The target is a halobacterial output domain-containing protein from Halorussus, or possibly one domain of that protein. The site of interest combines a helical stretch, a beta strand and the loops beside them. The binder is an 85-residue miniprotein.

Target sequence: MSEKQSAVRRKTLLTHELEADQTPSEGVVAAVSSASGTDPGAMEPLATSIDPDAVDALFADHYDGTARGTGLVQFSYAGYEVVVNGDGLVSVLDDS

Starting binder sequence: ERRFRRVWDDGSQIVLVFRRDGAASAEVTLDAPGNSVSADADGSGVLSKRIRRALVALQRRHPDLISREDLDALIAIYRSLAAAQ

Predicted structure:
């Protein structure tokens, strides 16, 4: 059954699950590093593409323990399309 | 061009677009008919006023969908797209 990922029709190269102590922006760098085979220290900084603190803020839990907002964000980084899902998954897509 | 999309579970979305020729726009598609604000990037600062005002107005109309924190983040993301040239 095609579901929420139908809004992202490109071939998924890799999906990374955020760890408990990992921010969404850290997960983005880790996922793209894995997909590209480039060490994280050699990656272009995420800040050259998008404000990483702002991306993290869109998924921050509220003080009252409310779950993250739903849905996803999508942007380009390091030649890939990246989708951050509110469920804690980061997908790296072929930039076709 | 660089593009940022925020998509909610009900299919509502905000798309921010910055083109290499310096033109920029914010396209908004919420459950209501889309609102669109376009402006040319003409140096730092001026473009962001129009886009910021549009984002503020959207947040006021849709407070259950767009929190104040979301608004601040979207403004910051837009500024980072404009500054990344």
């Amino acid at each position: 059954m095609s579901e929420k990922q139908s809004a992202v029709r490109r071939k998924t190269l890799l999906t990374h699950e955020l760890e408990a102590d990992q921010t969404p922006s850290e997960g983005v760098v880790a996922a793209v590093s894995s997909a590209s085979g480039t060490d994280p220290g050699a990656m272009e900084p995420l800040a050259t593409s998008i404000d990483p603190d702002a991306v993290d803020a869109l998924f921050a839990d509220h003080y009252d323990g409310t779950a993250r907002g739903t849905g996803l964000v999508q942007f380009s980084y390091a030649g890939y399309e990246v989708v951050v899902n509110g469920d804690g998954l980061v997908s790296v897509l072929d930039d076709s | 061009e660089r593009r940022f999309r925020r998509v909610w579970d009900d299919g509502s979305q905000i798309v921010l677009v910055f083109r290499r020729d310096g033109a920029a726009s914010a396209e908004v598609t919420l459950d209501a008919p889309g609102n669109s604000v376009s402006a040319d990037a003409d140096g730092s600062g001026v473009l962001s006023k129009r886009i910021r005002r549009a984002l503020v107005a959207l947040q006021r109309r849709h407070p259950d969908l767009i929190s104040r924190e979301d608004l601040d983040a979207l403004i910051a993301i837009y500024r980072s797209l404009a500054a990344a040239q």

In the starting complex, the binder's first strand pairs with the target's strand at L72 to Q74, while its second helix lies against the target's I50, D51, A54 and L58. Each design below makes a substitution in the template, meaning the best binder so far, and is compared with it. All structures and effects come from a prediction model, and real binding may differ.

We begin with D to S at position 9, in the loop after the binder's first strand. D9 rests against the target's T70 and hydrogen bonds to it and to the backbone of G71. The computed result is much weaker binding. The model cannot place this variant with confidence. Serine is shorter and uncharged, and probably cannot reproduce the bonds that aspartate makes with the target's loop.

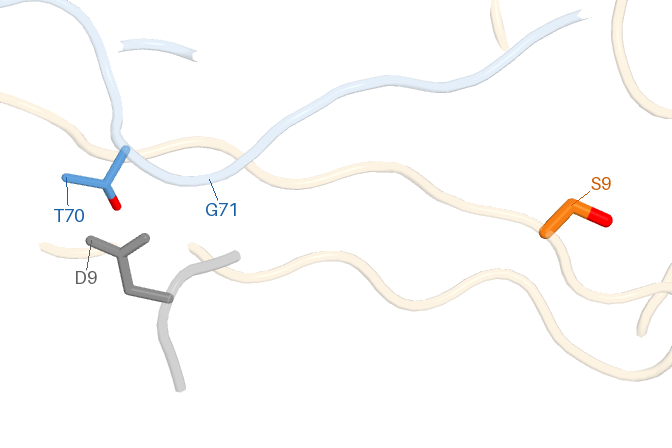
D to S at position 9, overlaid on the template's pose near T70 and G71, with the old side chain gray, the new one orange and target residues blue. Each close-up shows one of several predicted models, with close polar atoms joined by dashes; only those that persist from model to model count as bonds in the text.

Next comes F to W at position 4, on the binder's first strand. F4 sits among the target's I50, L58, V73 and F75, a hydrophobic cluster between helix and strand. The variant is predicted to bind far worse. No reliable pose emerges, which suggests that tryptophan's double ring is too large for the space.

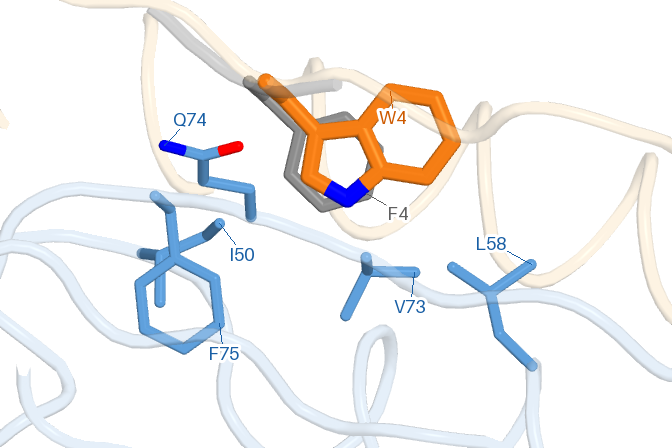
F to W at position 4, overlaid on the template's pose near the target's I50, L58, V73 and F75.

The substitution H to Y at position 62 alters a binder loop residue with no lasting target contact. Introduced into the template, it improves predicted binding. Y62 also stays off the target, although the binder's R5 now leans on the target's Q74. Any effect is presumably indirect, since the contacts give no clear explanation. This design becomes the template.

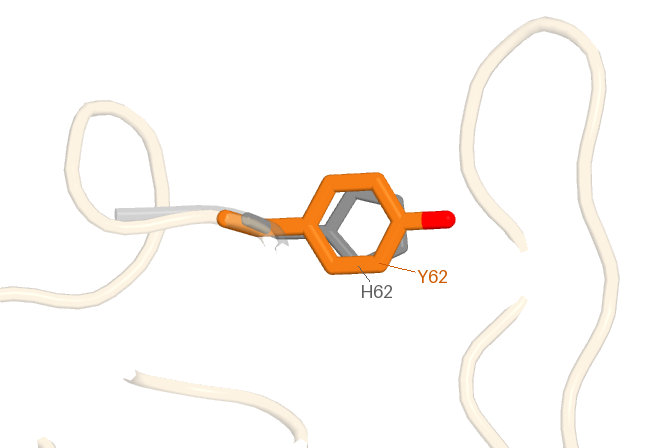
H to Y at position 62, with no target residue near enough to draw.

In the same binder loop, D to N at position 64 removes a charge from a residue that does not engage the target. For this design, modelled binding holds about steady. N64 makes no contact either. Elsewhere, the target's R68 forms a salt bridge with the binder's D70 but also approaches the like-charged binder R6, effects that may offset each other. The template keeps D64.

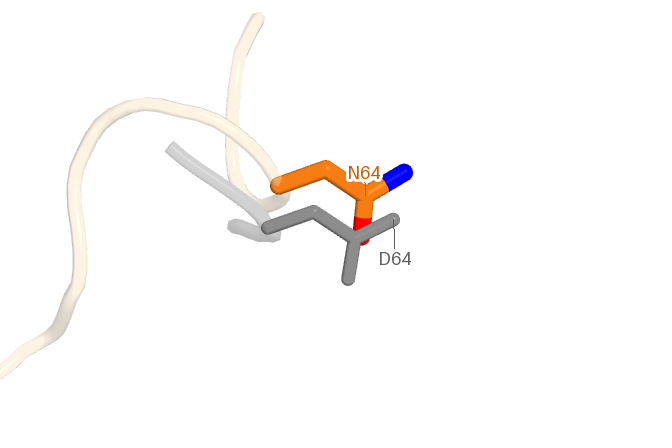
D to N at position 64, with no target residue within drawing range.

With F to I at position 4, a branched aliphatic side chain replaces the ring that contacts the target's I50, L58, V73 and F75. This seems to diminish predicted affinity sharply. The binder's placement becomes uncertain. Isoleucine is hydrophobic too, so the likely shortfall is in reach and shape.

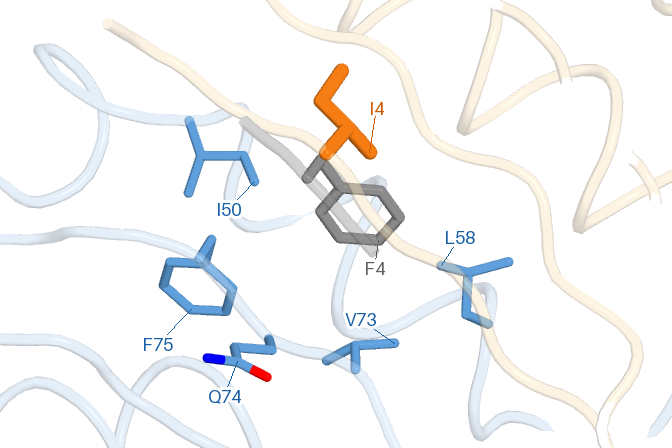
F to I at position 4, overlaid on the template's pose beside the target's I50, L58, V73 and F75.

Further along the strand, R to A at position 6 trims a side chain that lies against the target's V73. The calculation gives weaker binding. A6 only grazes the target's L72 and V73, and the binder's R5 loses its packing on Q74. Binder residues V7 and D9 gain backbone hydrogen bonds to the target's G71 and G69, and W8 meets T70, but these apparently do not make up for arginine's long side chain.

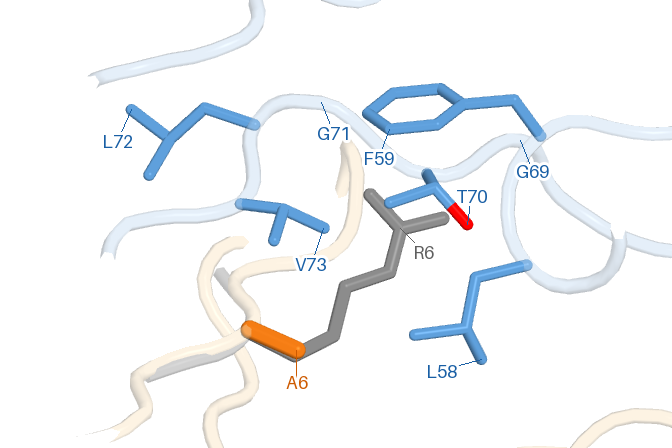
R to A at position 6, shown with the target's L58, F59, L72 and V73.

On the binder's second helix, consider D to W at position 70, where the aspartate touches the target's L58. The variant is expected to bind much worse. The model finds no convincing arrangement for the pair. A neighboring leucine might seem to invite a large hydrophobic residue, but there may be no room for one.

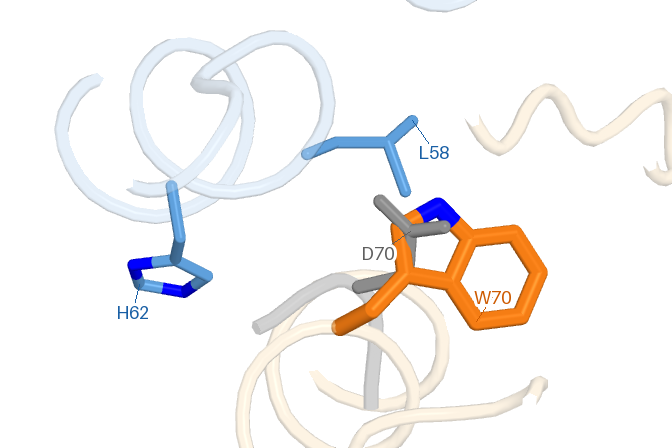
D to W at position 70, shown with the target's L58 and H62.

The substitution F to W at position 4 now recurs, this time in the template carrying Y62, where F4 still contacts the target's I50, L58, V73 and F75. In this background it severely impairs modelled binding. The pose is again unreliable, consistent with crowding that a change in a separate loop cannot relieve.

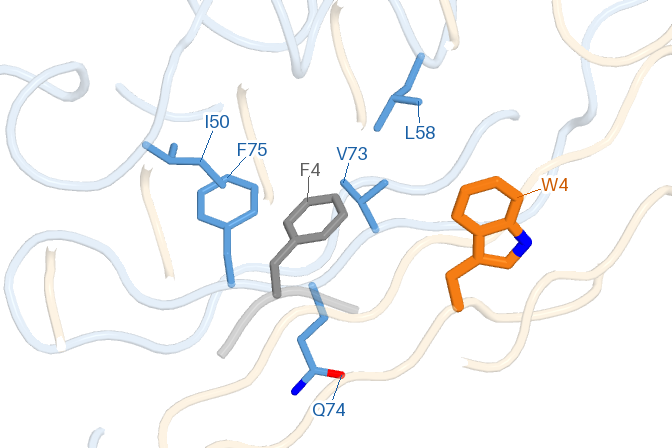
F to W at position 4, overlaid on the template's pose among the target's I50, L58, V73 and F75.

Another design makes I to W at position 77, on the second helix, where I77 presses against the target's I50, A54 and L58. Predicted binding is far lower. No dependable complex results. The two helices meet closely here, and a bulky indole would plausibly push them apart.

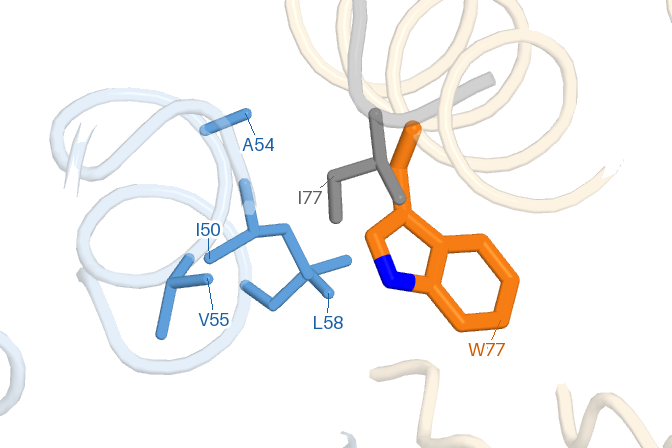
I to W at position 77, overlaid on the template's pose near the target's I50, A54, V55 and L58.

Back on the strand, we try R to H at position 5. R5 pairs with the target's Q74 backbone to backbone, and also makes a further hydrogen bond to it and packs against it. The substitution appears to cut predicted affinity drastically. The model is unsure where the variant sits. Histidine could keep the backbone pairing in principle, so the loss may reflect arginine's longer, more flexible side chain.

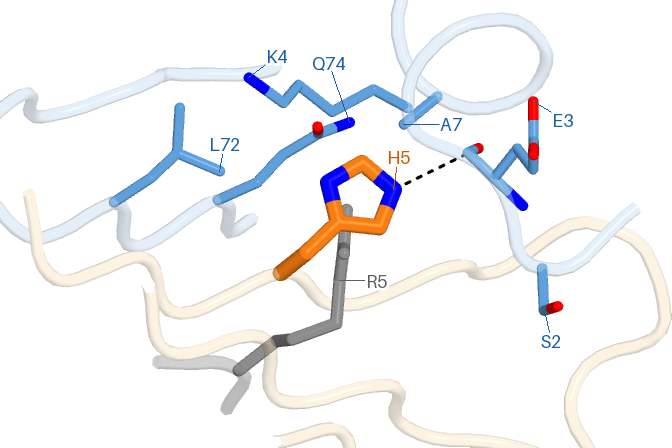
R to H at position 5, shown with the target's E3, K4, L72 and Q74.

With F to V at position 4, a small branched residue takes the ring's place against the target's I50, L58, V73 and F75. Much weaker binding is computed. This variant also lacks a trustworthy pose. Like isoleucine, valine probably leaves part of the hydrophobic space unfilled.

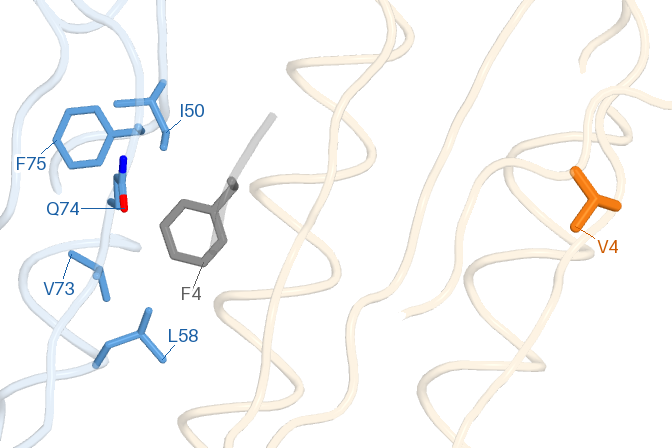
F to V at position 4, overlaid on the template's pose near the target's I50, L58, V73 and F75.

The substitution Y to F at position 78 removes a hydroxyl from a residue on the second helix that has no persistent target contact. The variant is predicted to bind better. F78 does not engage the target either, so the contacts leave the gain unexplained. One possibility is that a less polar ring suits the binder's own packing. This design, carrying Y62 and F78, becomes the template.

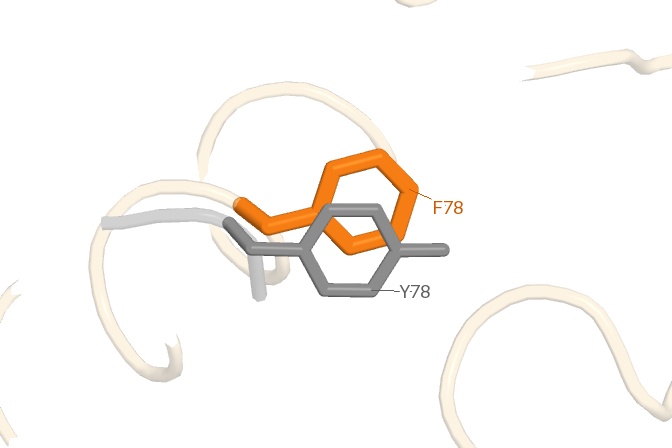
Y to F at position 78, with no target residue close enough to show.

Now F to N at position 4 puts a polar amide in place of the ring lying against the target's I50, L58, V73 and F75. It greatly impairs binding in the model. The binder adopts a different pose, in which N4 has no stable contact with the target. A small polar group presumably offers little to this nonpolar cluster.

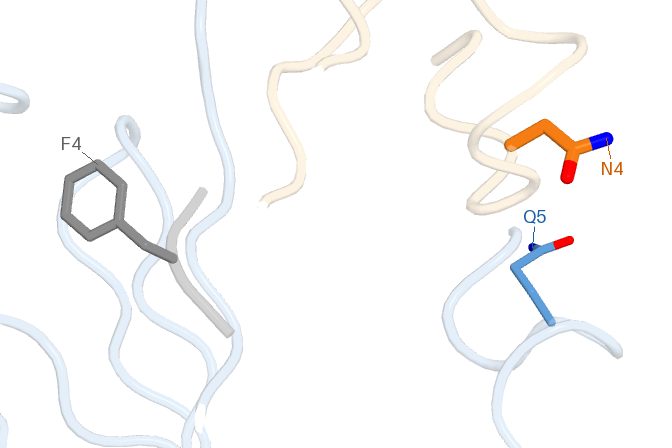
F to N at position 4, with the template overlaid on the variant's pose and the target's Q5 drawn.

The substitution D to N at position 64 returns in the current template, where D64 still makes no target contact. Expected binding stays roughly level. N64 likewise remains clear of the target, so the charge here seems to matter little. The template is unchanged.

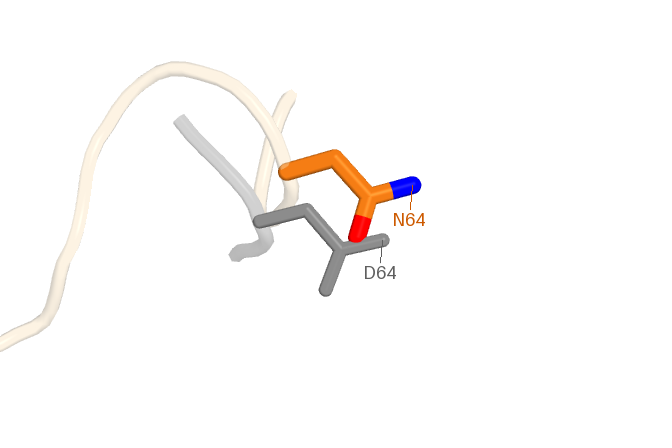
D to N at position 64, with no target residue near enough to appear.

Nearby, Y to F at position 62 takes the hydroxyl off a loop tyrosine that does not touch the target. This seems to leave predicted affinity intact. F62 forms no contacts with the target either, suggesting that the earlier gain over histidine does not depend on the hydroxyl. The template retains Y62.

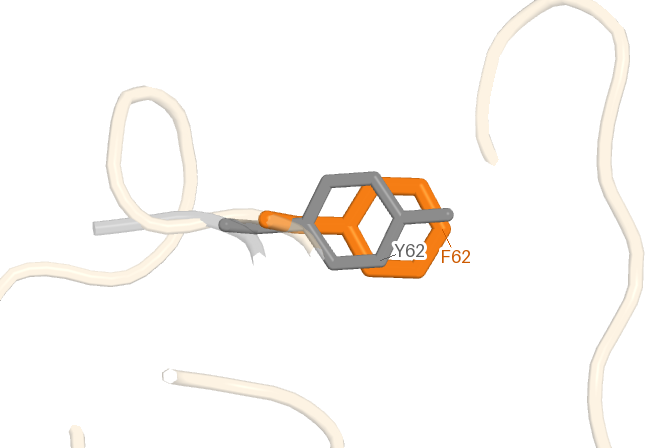
Y to F at position 62, with no target residue in range.

The opposite change, F to Y at position 4, adds a hydroxyl to the ring that meets the target's I50, L58, V73 and F75. The computed outcome is far weaker binding. Y4 keeps I50, L58 and V73 but loses F75, and the binder's R6 loses a hydrogen bond that the template makes to the target's L58 backbone. A hydroxyl needs both room and a hydrogen-bonding partner, and this cluster may supply neither.

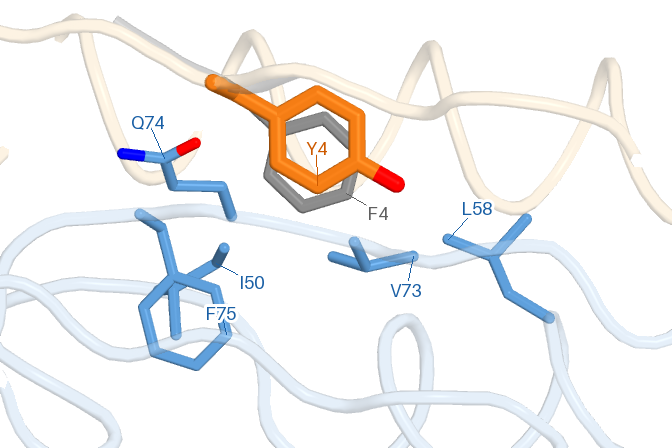
F to Y at position 4, shown with the target's I50, L58, V73 and F75.

On the second helix, I to D at position 77 replaces a residue that, in this template, contacts the target's I50 and A54. The variant is predicted to bind much worse. Its position on the target cannot be assigned reliably. Burying a carboxylate against nonpolar residues is costly, and the target's nearby D51 could add repulsion.

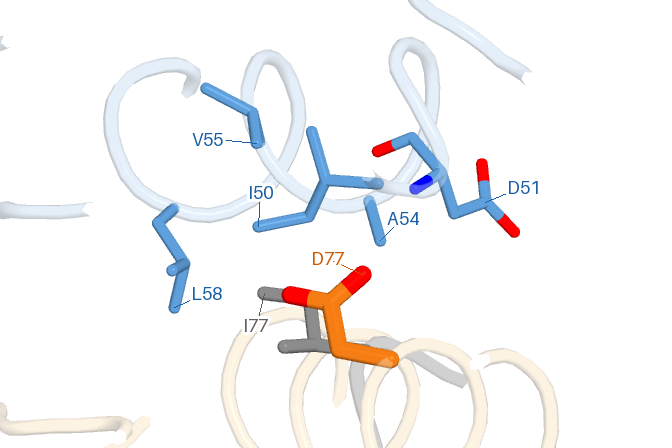
I to D at position 77, overlaid on the template's pose near the target's I50, D51, A54 and L58.

Take R to V at position 6, where the arginine now hydrogen bonds to the target's L58 backbone as well as resting on V73. This substitution impairs predicted binding. V6 keeps the V73 contact but cannot make the hydrogen bond. The binder's V7 gains a backbone bond to the target's G71 and W8 reaches R68 and T70, while D9 loses its hold on T70. As with alanine, a short nonpolar side chain seems unable to replace arginine's reach and polar tip.

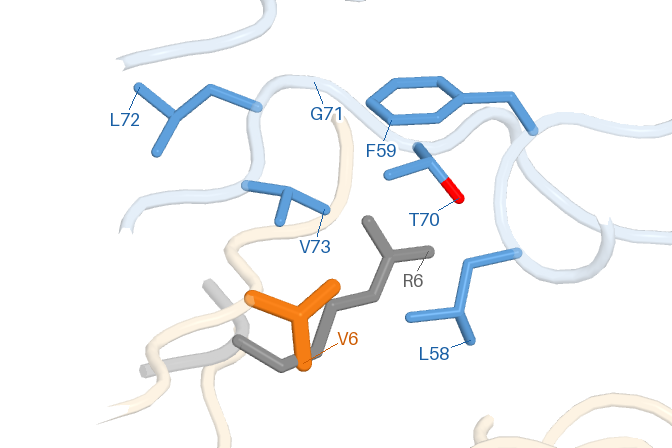
R to V at position 6, shown with the target's L58, F59, T70 and V73.

With I to L at position 77, an isomer replaces the isoleucine that contacts the target's I50 and A54. Modelled binding is lower. L77 keeps those contacts and also touches L58, so the contacts alone do not explain the decline. Leucine branches at a different carbon and may fit less comfortably, although it fares better than tryptophan or aspartate.

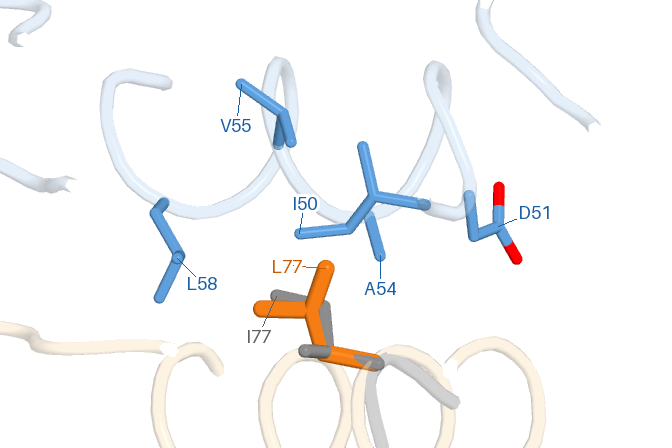
I to L at position 77, shown with the target's I50, A54, V55 and L58.

The best design overall carries H to Y at position 62 and Y to F at position 78. It is predicted to bind better than the starting binder, with a confidently modelled interface, although neither new residue makes steady contact with the target.

Final binder sequence: ERRFRRVWDDGSQIVLVFRRDGAASAEVTLDAPGNSVSADADGSGVLSKRIRRALVALQRRYPDLISREDLDALIAIFRSLAAAQ

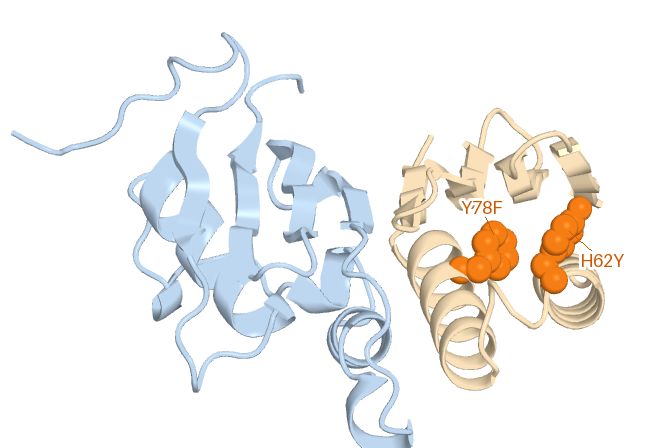
The whole final complex, with the target pale blue, the binder pale orange and the side chains that differ from the start as orange spheres.

For this target, the predictions favor a binder strand that pairs with the target's L72 and Q74 through positions 7 and 5, and that sets phenylalanine at position 4 among I50, L58, V73 and F75. Every larger, smaller or more polar replacement tried at position 4 fares far worse. They also favor long arginine side chains at position 5, beside the target's Q74, and position 6, reaching across V73 to the L58 backbone, along with aspartate at position 9 to hydrogen bond with the target's T70 and G71.

On the binder's helix, the predictions prefer isoleucine at position 77 against the target's I50 and A54, and aspartate over tryptophan at position 70 beside L58. The binder's E69, A73 and S80 complete this face, touching the target's Y63, A54 and D51 respectively, but remain untested. The changes to avoid are added bulk between the helices, polar or charged groups at positions 4 and 77, and shortened side chains on the strand. The computed gains come from outside the contact surface, with tyrosine or phenylalanine at position 62 and phenylalanine at position 78.